# Design review of a minibinder against a biotin carboxyl carrier protein

This site posed the problem of covering exposed, flexible methionines and other nonpolar side chains while also satisfying the acidic groups and open backbone beside them. It lies on the strands and loops of the biotin carboxyl carrier protein of acetyl-CoA carboxylase from Saccharopolyspora shandongensis. All structures and binding outcomes here were predicted by computation, and none was measured.

Target sequence: MAETIQADMGANVWKILVKQGDRVENEEPLMILEAMKMEIPILAEESGTVVALRVAEGDSVAPGQALVDFETE

Starting binder sequence: SKVRRRYESIFESLANGGDEEEDYELDGEEREAYEELRKLPMPSPSLRRIARQIMIWLAQQGLSDEEYEKFAKKQLKGYKSLAEEEYERLLNQ

The two are predicted to dock like this:
């Protein structure tokens, strides 16, 4: 099943930990966003495969902005 | 560990929007941050999801109790800032 993972809040993309085609486990971090004083982890909510990355390190993102296209197992 | 359980409970409470207070002693800056958060309106679904993700992620880091506490304090203070910012935006709508 295909899902799009979105940003919950405005933030900067600090680290992307996966690449297109990577298989990840449930709760595995996909990327870390940063807002002024904290790190905001974006975790896989199910095991699956990264279909596409919608952002790059250094990008600013808005609430609701697509981050990762993901296919759950 | 006592430190991990304390912060885990704090972030779980934030993630669930719960009203219940843990009786464990919170000291200094983390007590202040948590008490300020409890004064705010019910957190949005986005804030609650962030709190849950922080809780899960902290458990994965393999940190010593001291490192965990330091990192968890940082995260709690930042979370407070995010919640205050969201509340201010709602007041200005």
């Amino acid at each position: 099943m295909a899902e799009t993972i979105q940003a919950d809040m405005g933030a900067n993309v600090w680290k992307i930990l996966v690449k297109q085609g990577d298989r990840v486990e449930n709760e595995e971090p996909l990327m870390i966003l940063e807002a002024m004083k904290m790190e905001i982890p974006i975790l896989a909510e199910e095991s699956g495969t990264v279909v596409a990355l919608r952002v790059a390190e250094g990008d600013s993102v808005a609430p609701g902005q697509a981050l990762v296209d993901f296919e759950t197992e | 560990s006592k430190v991990r359980r304390r912060y885990e409970s704090i972030f779980e409470s934030l993630a669930n929007g719960g009203d219940e207070e843990e009786d464990y002693e919170l000291d200094g800056e983390e007590r202040e941050a948590y008490e300020e958060l409890r004064k705010l309106p019910m957190p949005s679904p986005s804030l609650r999801r962030i709190a849950r993700q922080i809780m899960i992620w902290l458990a994965q880091q393999g940190l010593s109790d001291e490192e965990y506490e330091k990192f968890a304090k940082k995260q709690l203070k930042g979370y407070k800032s995010l919640a205050e910012e969201e509340y201010e935006r709602l007041l200005n709508q």

The 93-residue binder met the target through helix 3, from S46 to Q60, and helix 4, from F71 onward. Each design added mutations to the running best, initially the starting binder, and was compared with it. Residues belong to the binder unless marked as the target's.

1. Q60K+Q75S+Y79F replaced two glutamines that hydrogen-bonded to the backbone of target E27 and E39, respectively, and a tyrosine resting on target M38. The design came out far behind in the prediction. Both hydrogen bonds disappeared, S75 and F79 only grazed target M38, and K74 lost its salt bridge to target E39. A new bridge from R49 to target E45 apparently could not offset the looser hold of helix 4.

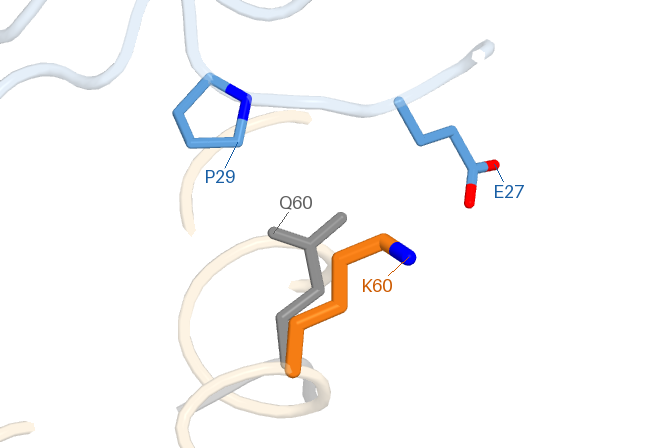
Q60K beside target E27 and P29, with the old side chain gray, the new one orange and target residues blue. The close-ups each come from a single predicted structure, whose polar contacts are dashed; some don't hold up in repeat predictions, and the text doesn't count them.

2. W57N+Q75L removed the indole lying across target I32, E39 and P41, and the amide bonded to the backbone of target E39. The modelled interaction got much weaker. No reliable bound arrangement emerged. Asparagine covers less surface and a leucine side chain cannot hydrogen-bond, so either mutation could have contributed.

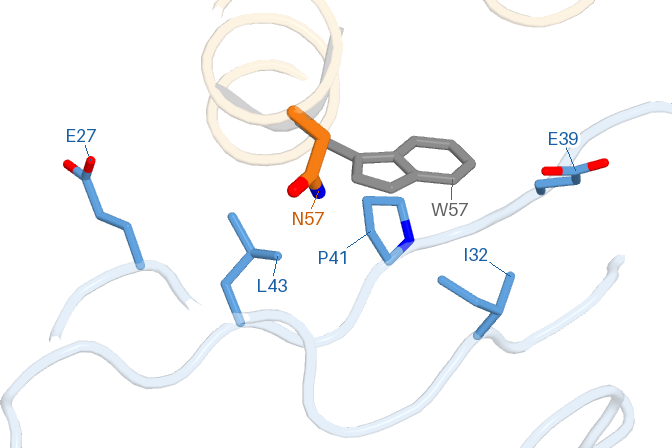
W57N, superimposed on the earlier design's pose, with target E27, I32, E39, P41 and L43.

3. R49A+Q53L changed the arginine paired with target D8 and the glutamine lying against target P41 and L43. The pair was predicted to destabilize the complex. L53 kept both neighbors, but A49 scarcely reached target D8. Losing that charge pair was a plausible cause, although contacts also shifted at I56, W57 and K74.

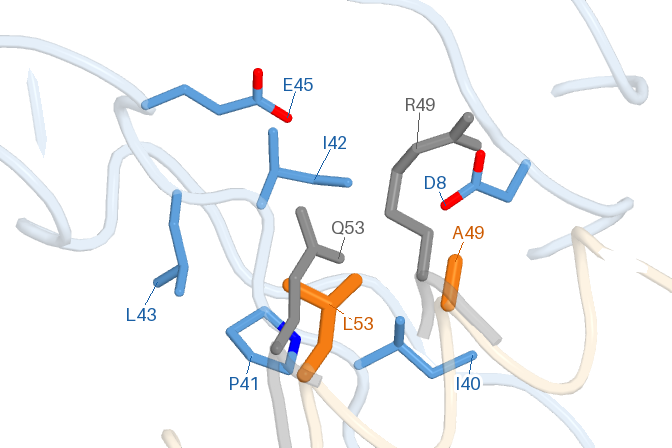
R49A+Q53L with target D8, I40, P41, I42, L43 and E45.

4. S46N+W57R altered a serine hydrogen-bonded to target D8 and the tryptophan over target I32, E39 and P41. This was predicted to be tolerated, with no gain, and was not retained. N46 bonded to the backbone of target D8, R57 touched only target P41, and the K74 salt bridge opened. Arginine's long, flat-ended side chain may have partly stood in for the indole.

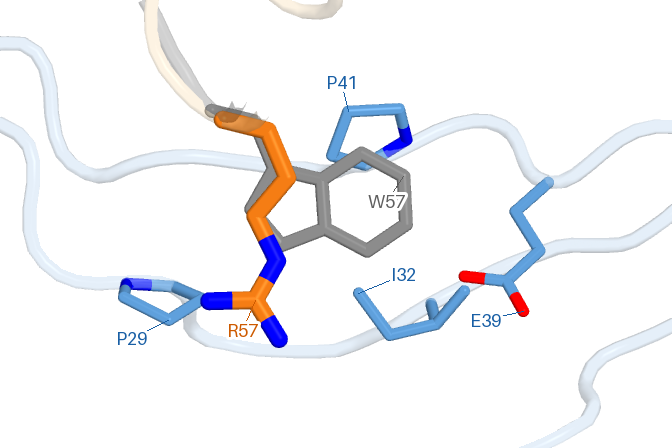
W57R with target P29, I32, E39 and P41.

5. S46Q+Q60N+K74Q exchanged the polar partners of target D8, E27 and E39, respectively. The prediction was about level, so the running best stood. Q46 stayed against target D8, N60 had no lasting contact, and Q74 bonded to the backbone of target K37. The original polar links seemed dispensable, or else the new bond made up for them.

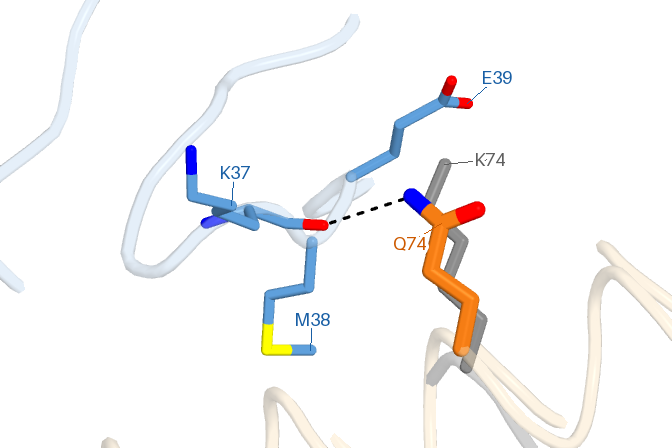
K74Q with target K37, M38 and E39.

6. F71M+Y79R+S81L replaced the rings against target E39 and M38, along with a serine that had no steady partner. The combination was expected to reduce affinity sharply. The binder could not be placed with confidence, perhaps because helix 4 had given up two aromatic surfaces at once.

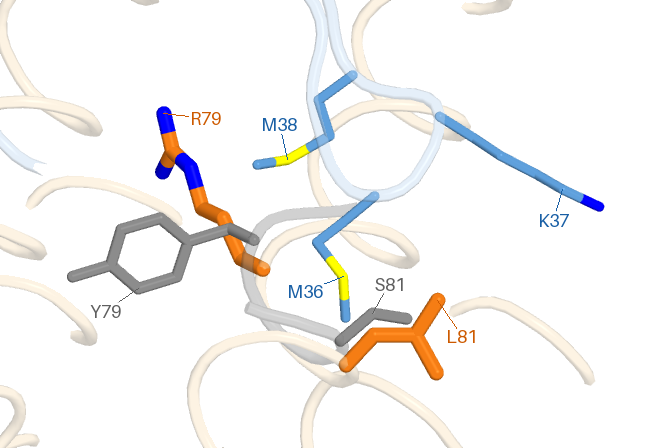
Y79R+S81L with target M36, K37 and M38.

7. M42P+S81D changed a loop methionine and a helix 4 serine, neither in steady contact with the target. The design came out ahead in the prediction and became the running best, carrying both mutations forward. D81 now lay against target M36, while P42 made no lasting contact. The added packing may have helped, as may a stiffer loop before helix 3, but the two effects were not separated.

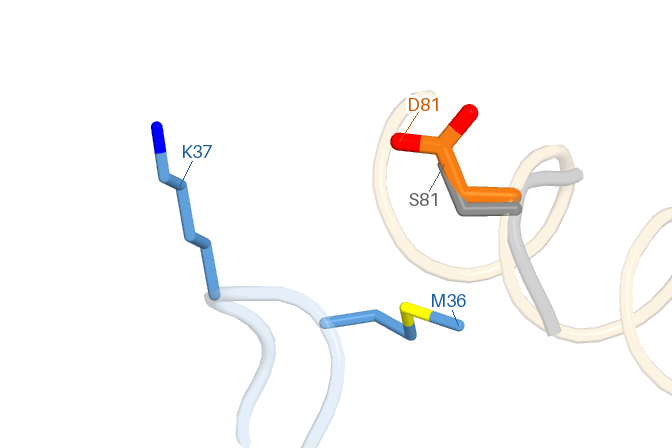
S81D with target M36 and K37.

8. S46Q+Q53M+I54V changed the residues against target D8 and against target P41 and L43, plus an isoleucine that skimmed target M38, E39 and P41. The modelled interaction was essentially unchanged, and the mutations were not kept. M53 touched target L43 and E45, V54 met target P41, and Q46 remained on target D8. Packing seemed to have been redistributed without net benefit.

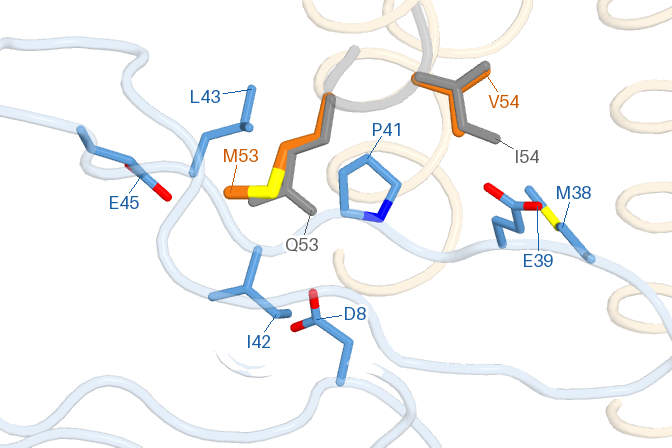
Q53M+I54V with target D8, M38, E39, P41, I42, L43 and E45.

9. S46R+W57L replaced the serine beside target D8 and the indole spanning target I32, E39 and P41. The change was predicted to be highly damaging. R46 bonded to the backbone of target D8, but L57 missed target I32, and I50 came away from target D8 and M9. More bulk at one end of helix 3 and less at the other may have unseated it.

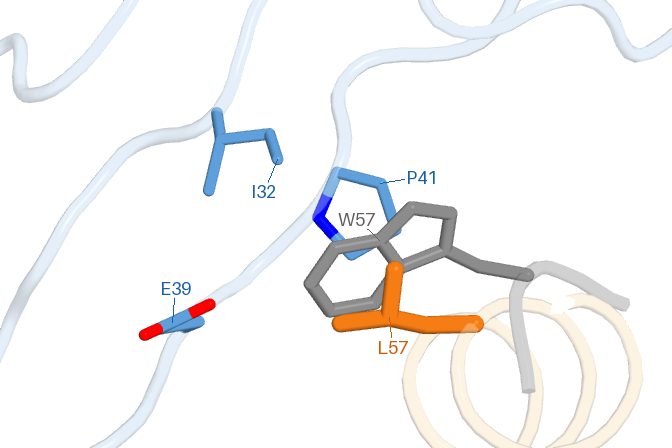
W57L with target I32, E39 and P41.

10. Q60R+G78S altered the glutamine bonded to the backbone of target E27 and a glycine just within reach of target M36 and M38. The design fell far behind in the prediction. R60 kept the bond and S78 met target M38, but D81 left target M36 and I50 left target D8. Even a small side chain at 78 might have pushed its neighbors away, though the arginine could also have been responsible.

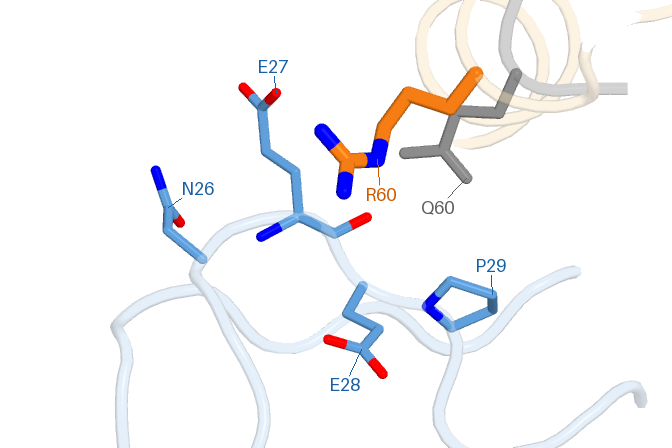
Q60R with target N26, E27, E28 and P29.

11. G78L+L82I+E86D changed the glycine near target M36 and M38, the leucine against target M9, M36 and M38, and the glutamate on target M9. The set was predicted to destabilize the complex severely. No dependable pose was found. Added bulk at 78 and branching near the backbone at 82 may have spoiled the fit around the methionines.

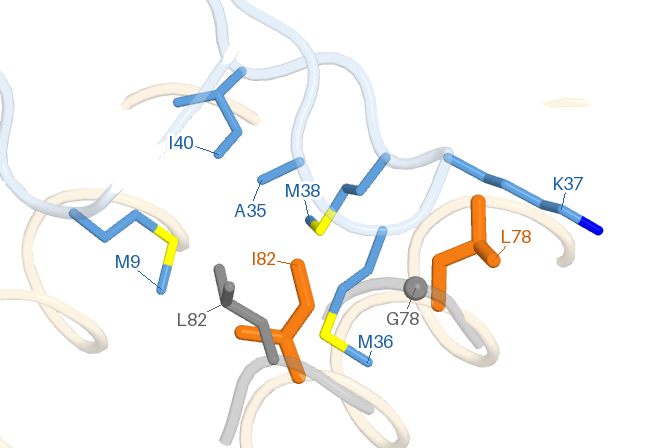
G78L+L82I with target M9, A35, M36, K37, M38 and I40.

12. R49H+I50M replaced the salt-bridge partner of target D8 and the isoleucine against target D8, M9 and I40. The modelled interaction got weaker. H49 hydrogen-bonded to target D8 and E45, M50 kept target M9 and I40, and L82 lost target M9. A mostly neutral histidine probably suited these acids less well than arginine, although the altered packing could also have mattered.

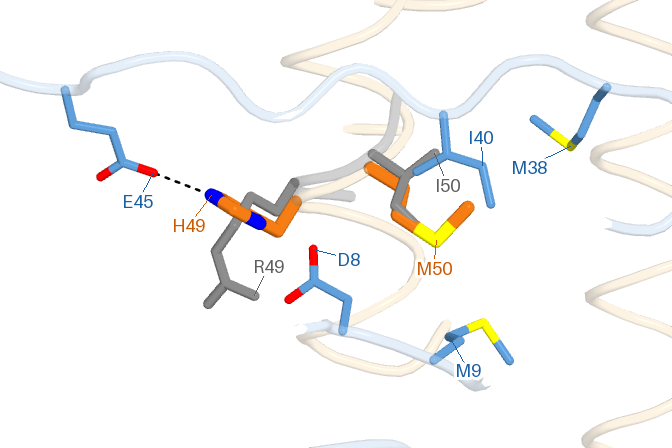
R49H+I50M with target D8, M9, M38, I40 and E45.

13. G78N+E85A changed the glycine bordering target M36 and M38 and a glutamate resting on target M36. The pair was expected to reduce affinity. N78 touched target K37 and M38 and bonded to the former's backbone, while A85 stayed on target M36. D81 again lost that methionine, suggesting that filling the space at 78 displaced existing contacts.

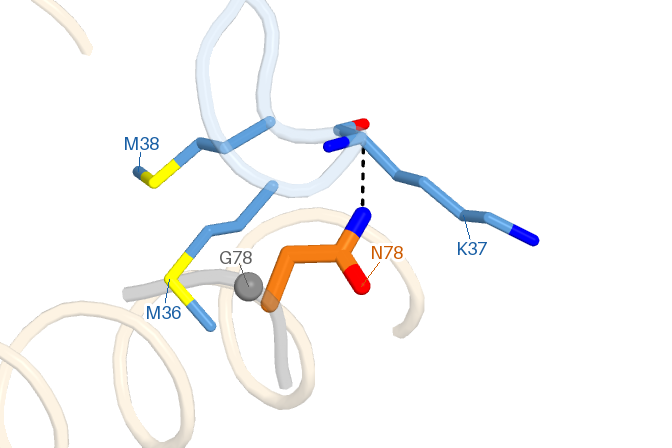
G78N with target M36, K37 and M38.

14. I56Y+G78N enlarged the residue against target E27 and L43, as well as the glycine near target M36 and M38. This design came out far behind in the prediction. Its binding geometry was uncertain. The setback exceeded that of design 13, which shared G78N, so the tyrosine may have added crowding of its own.

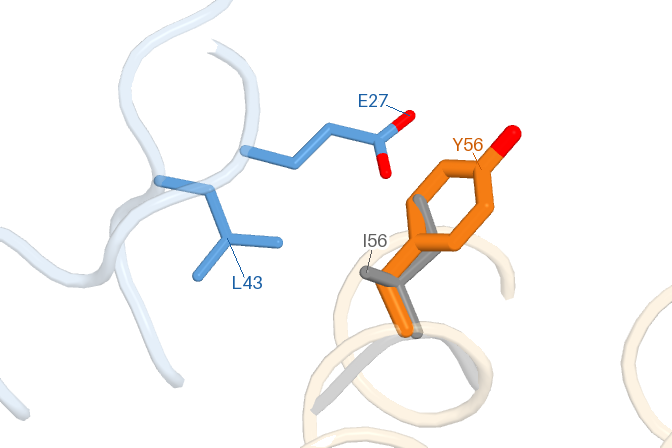
I56Y with target E27 and L43.

15. S46R+W57H+Q75I replaced the serine on target D8, the tryptophan over target I32, E39 and P41, and the glutamine bonded to the backbone of target E39. The modelled interaction became far weaker. Without a trustworthy pose the cause stayed open, but a smaller ring and the loss of a hydrogen-bonding amide were both candidates.

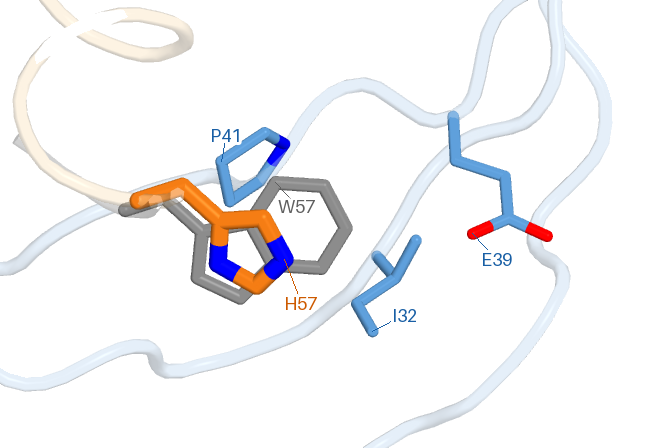
W57H with target I32, E39 and P41.

16. R49F+I56L+F71A changed the arginine paired with target D8, the isoleucine on target E27 and L43, and the ring against target E39. Together they were predicted to be very damaging. L56 kept its neighbors, but F49 moved to target E45, A71 lost contact, and K74 no longer bridged to target E39. Weakened anchoring on both helices was the likely reason.

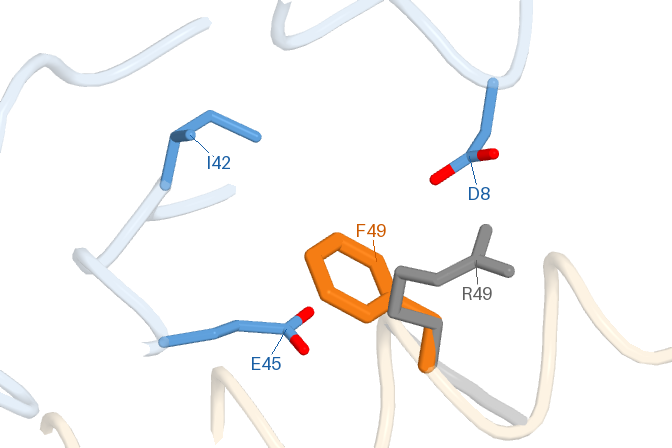
R49F with target D8, I42 and E45.

17. Q60E+G78A altered the amide bonded to the backbone of target E27 and the glycine beside target M36 and M38. Expected affinity dropped steeply. The model settled on no convincing complex. Repulsion from target E27 and crowding by the added methyl group were both plausible explanations.

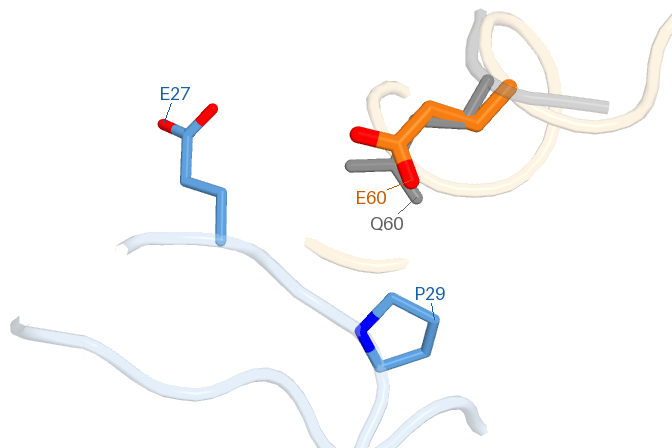
Q60E with target E27 and P29.

18. D27E+I54T+K80A changed a loop aspartate and a helix 4 lysine, both without steady target contacts, and the isoleucine that brushed target M38, E39 and P41. The set was predicted to be advantageous and was carried forward as the running best. T54 and I50 now lay against target M38. Q53 left target P41 and hydrogen-bonded to target E45 and the backbone of target L43, while E85 lost target M36. The smaller threonine may have let helix 3 settle differently, but indirect effects from binder E27 and A80, still without partners, could not be excluded.

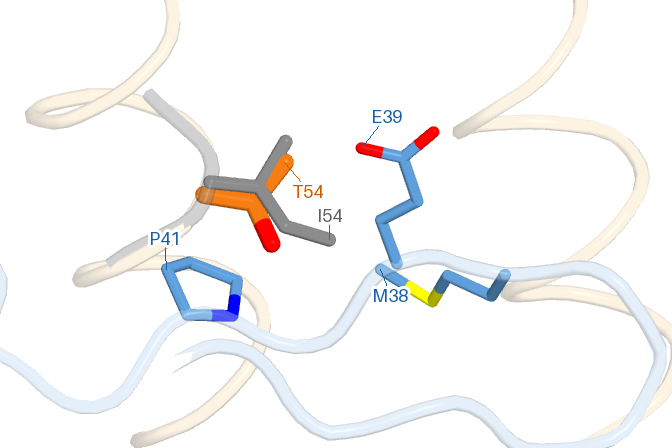
I54T with target M38, E39 and P41.

19. S46F+D81R replaced the serine bonded to the backbone of target D8 and the aspartate on target M36. The design came out behind in the prediction. F46 covered target D8 and M9, and R81 kept target M36, but I50 lost target D8, M9 and I40. The ring may have gained its contacts at the expense of I50.

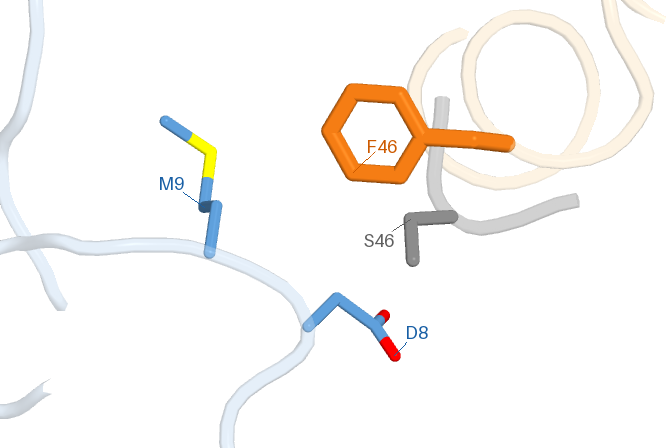
S46F with target D8 and M9.

The overall best was design 18, which carried D27E+M42P+I54T+K80A+S81D. It came out far ahead of the starting binder in the prediction, with a confidently modelled interface.

Final binder sequence: SKVRRRYESIFESLANGGDEEEDYELEGEEREAYEELRKLPPPSPSLRRIARQTMIWLAQQGLSDEEYEKFAKKQLKGYADLAEEEYERLLNQ

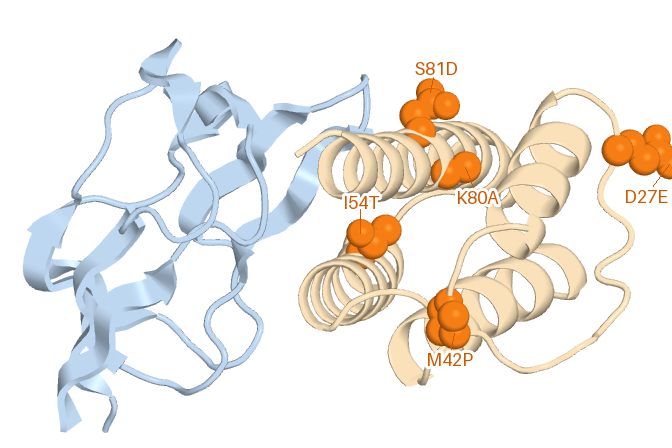
The final complex, with the target pale blue, the binder pale orange and side chains that differ from the start as orange spheres.

On helix 3, the predictions favored a positive charge at 49, where arginine bridged target D8 and E45, and aliphatic packing from L47 on target M9, I50 on target M9, M38 and I40, and I56 on target L43. Tryptophan at 57 covered target I32, E39 and P41, and arginine was its only replacement to appear in a tolerated design. Neutral polar residues suited 46, and the best model paired a small T54 with a hydrogen-bonding Q53.

On helix 4, the predictions favored glutamine at 75 for the backbone of target E39, rings at F71 and Y79, and L82 among the target methionines, with D81 beside target M36 and glycine leaving room at 78. The K74 salt bridge and the Q60 hydrogen bond appeared more negotiable.

The predictions disfavored every design that put a side chain at 78, removed R49, Q75 or Y79, placed asparagine, leucine or histidine at 57, or put arginine or phenylalanine at 46. Because mutations always came in groups, these patterns did not establish single-residue effects. Both predicted gains came from keeping the main contact residues and changing positions that had touched the target lightly or not at all.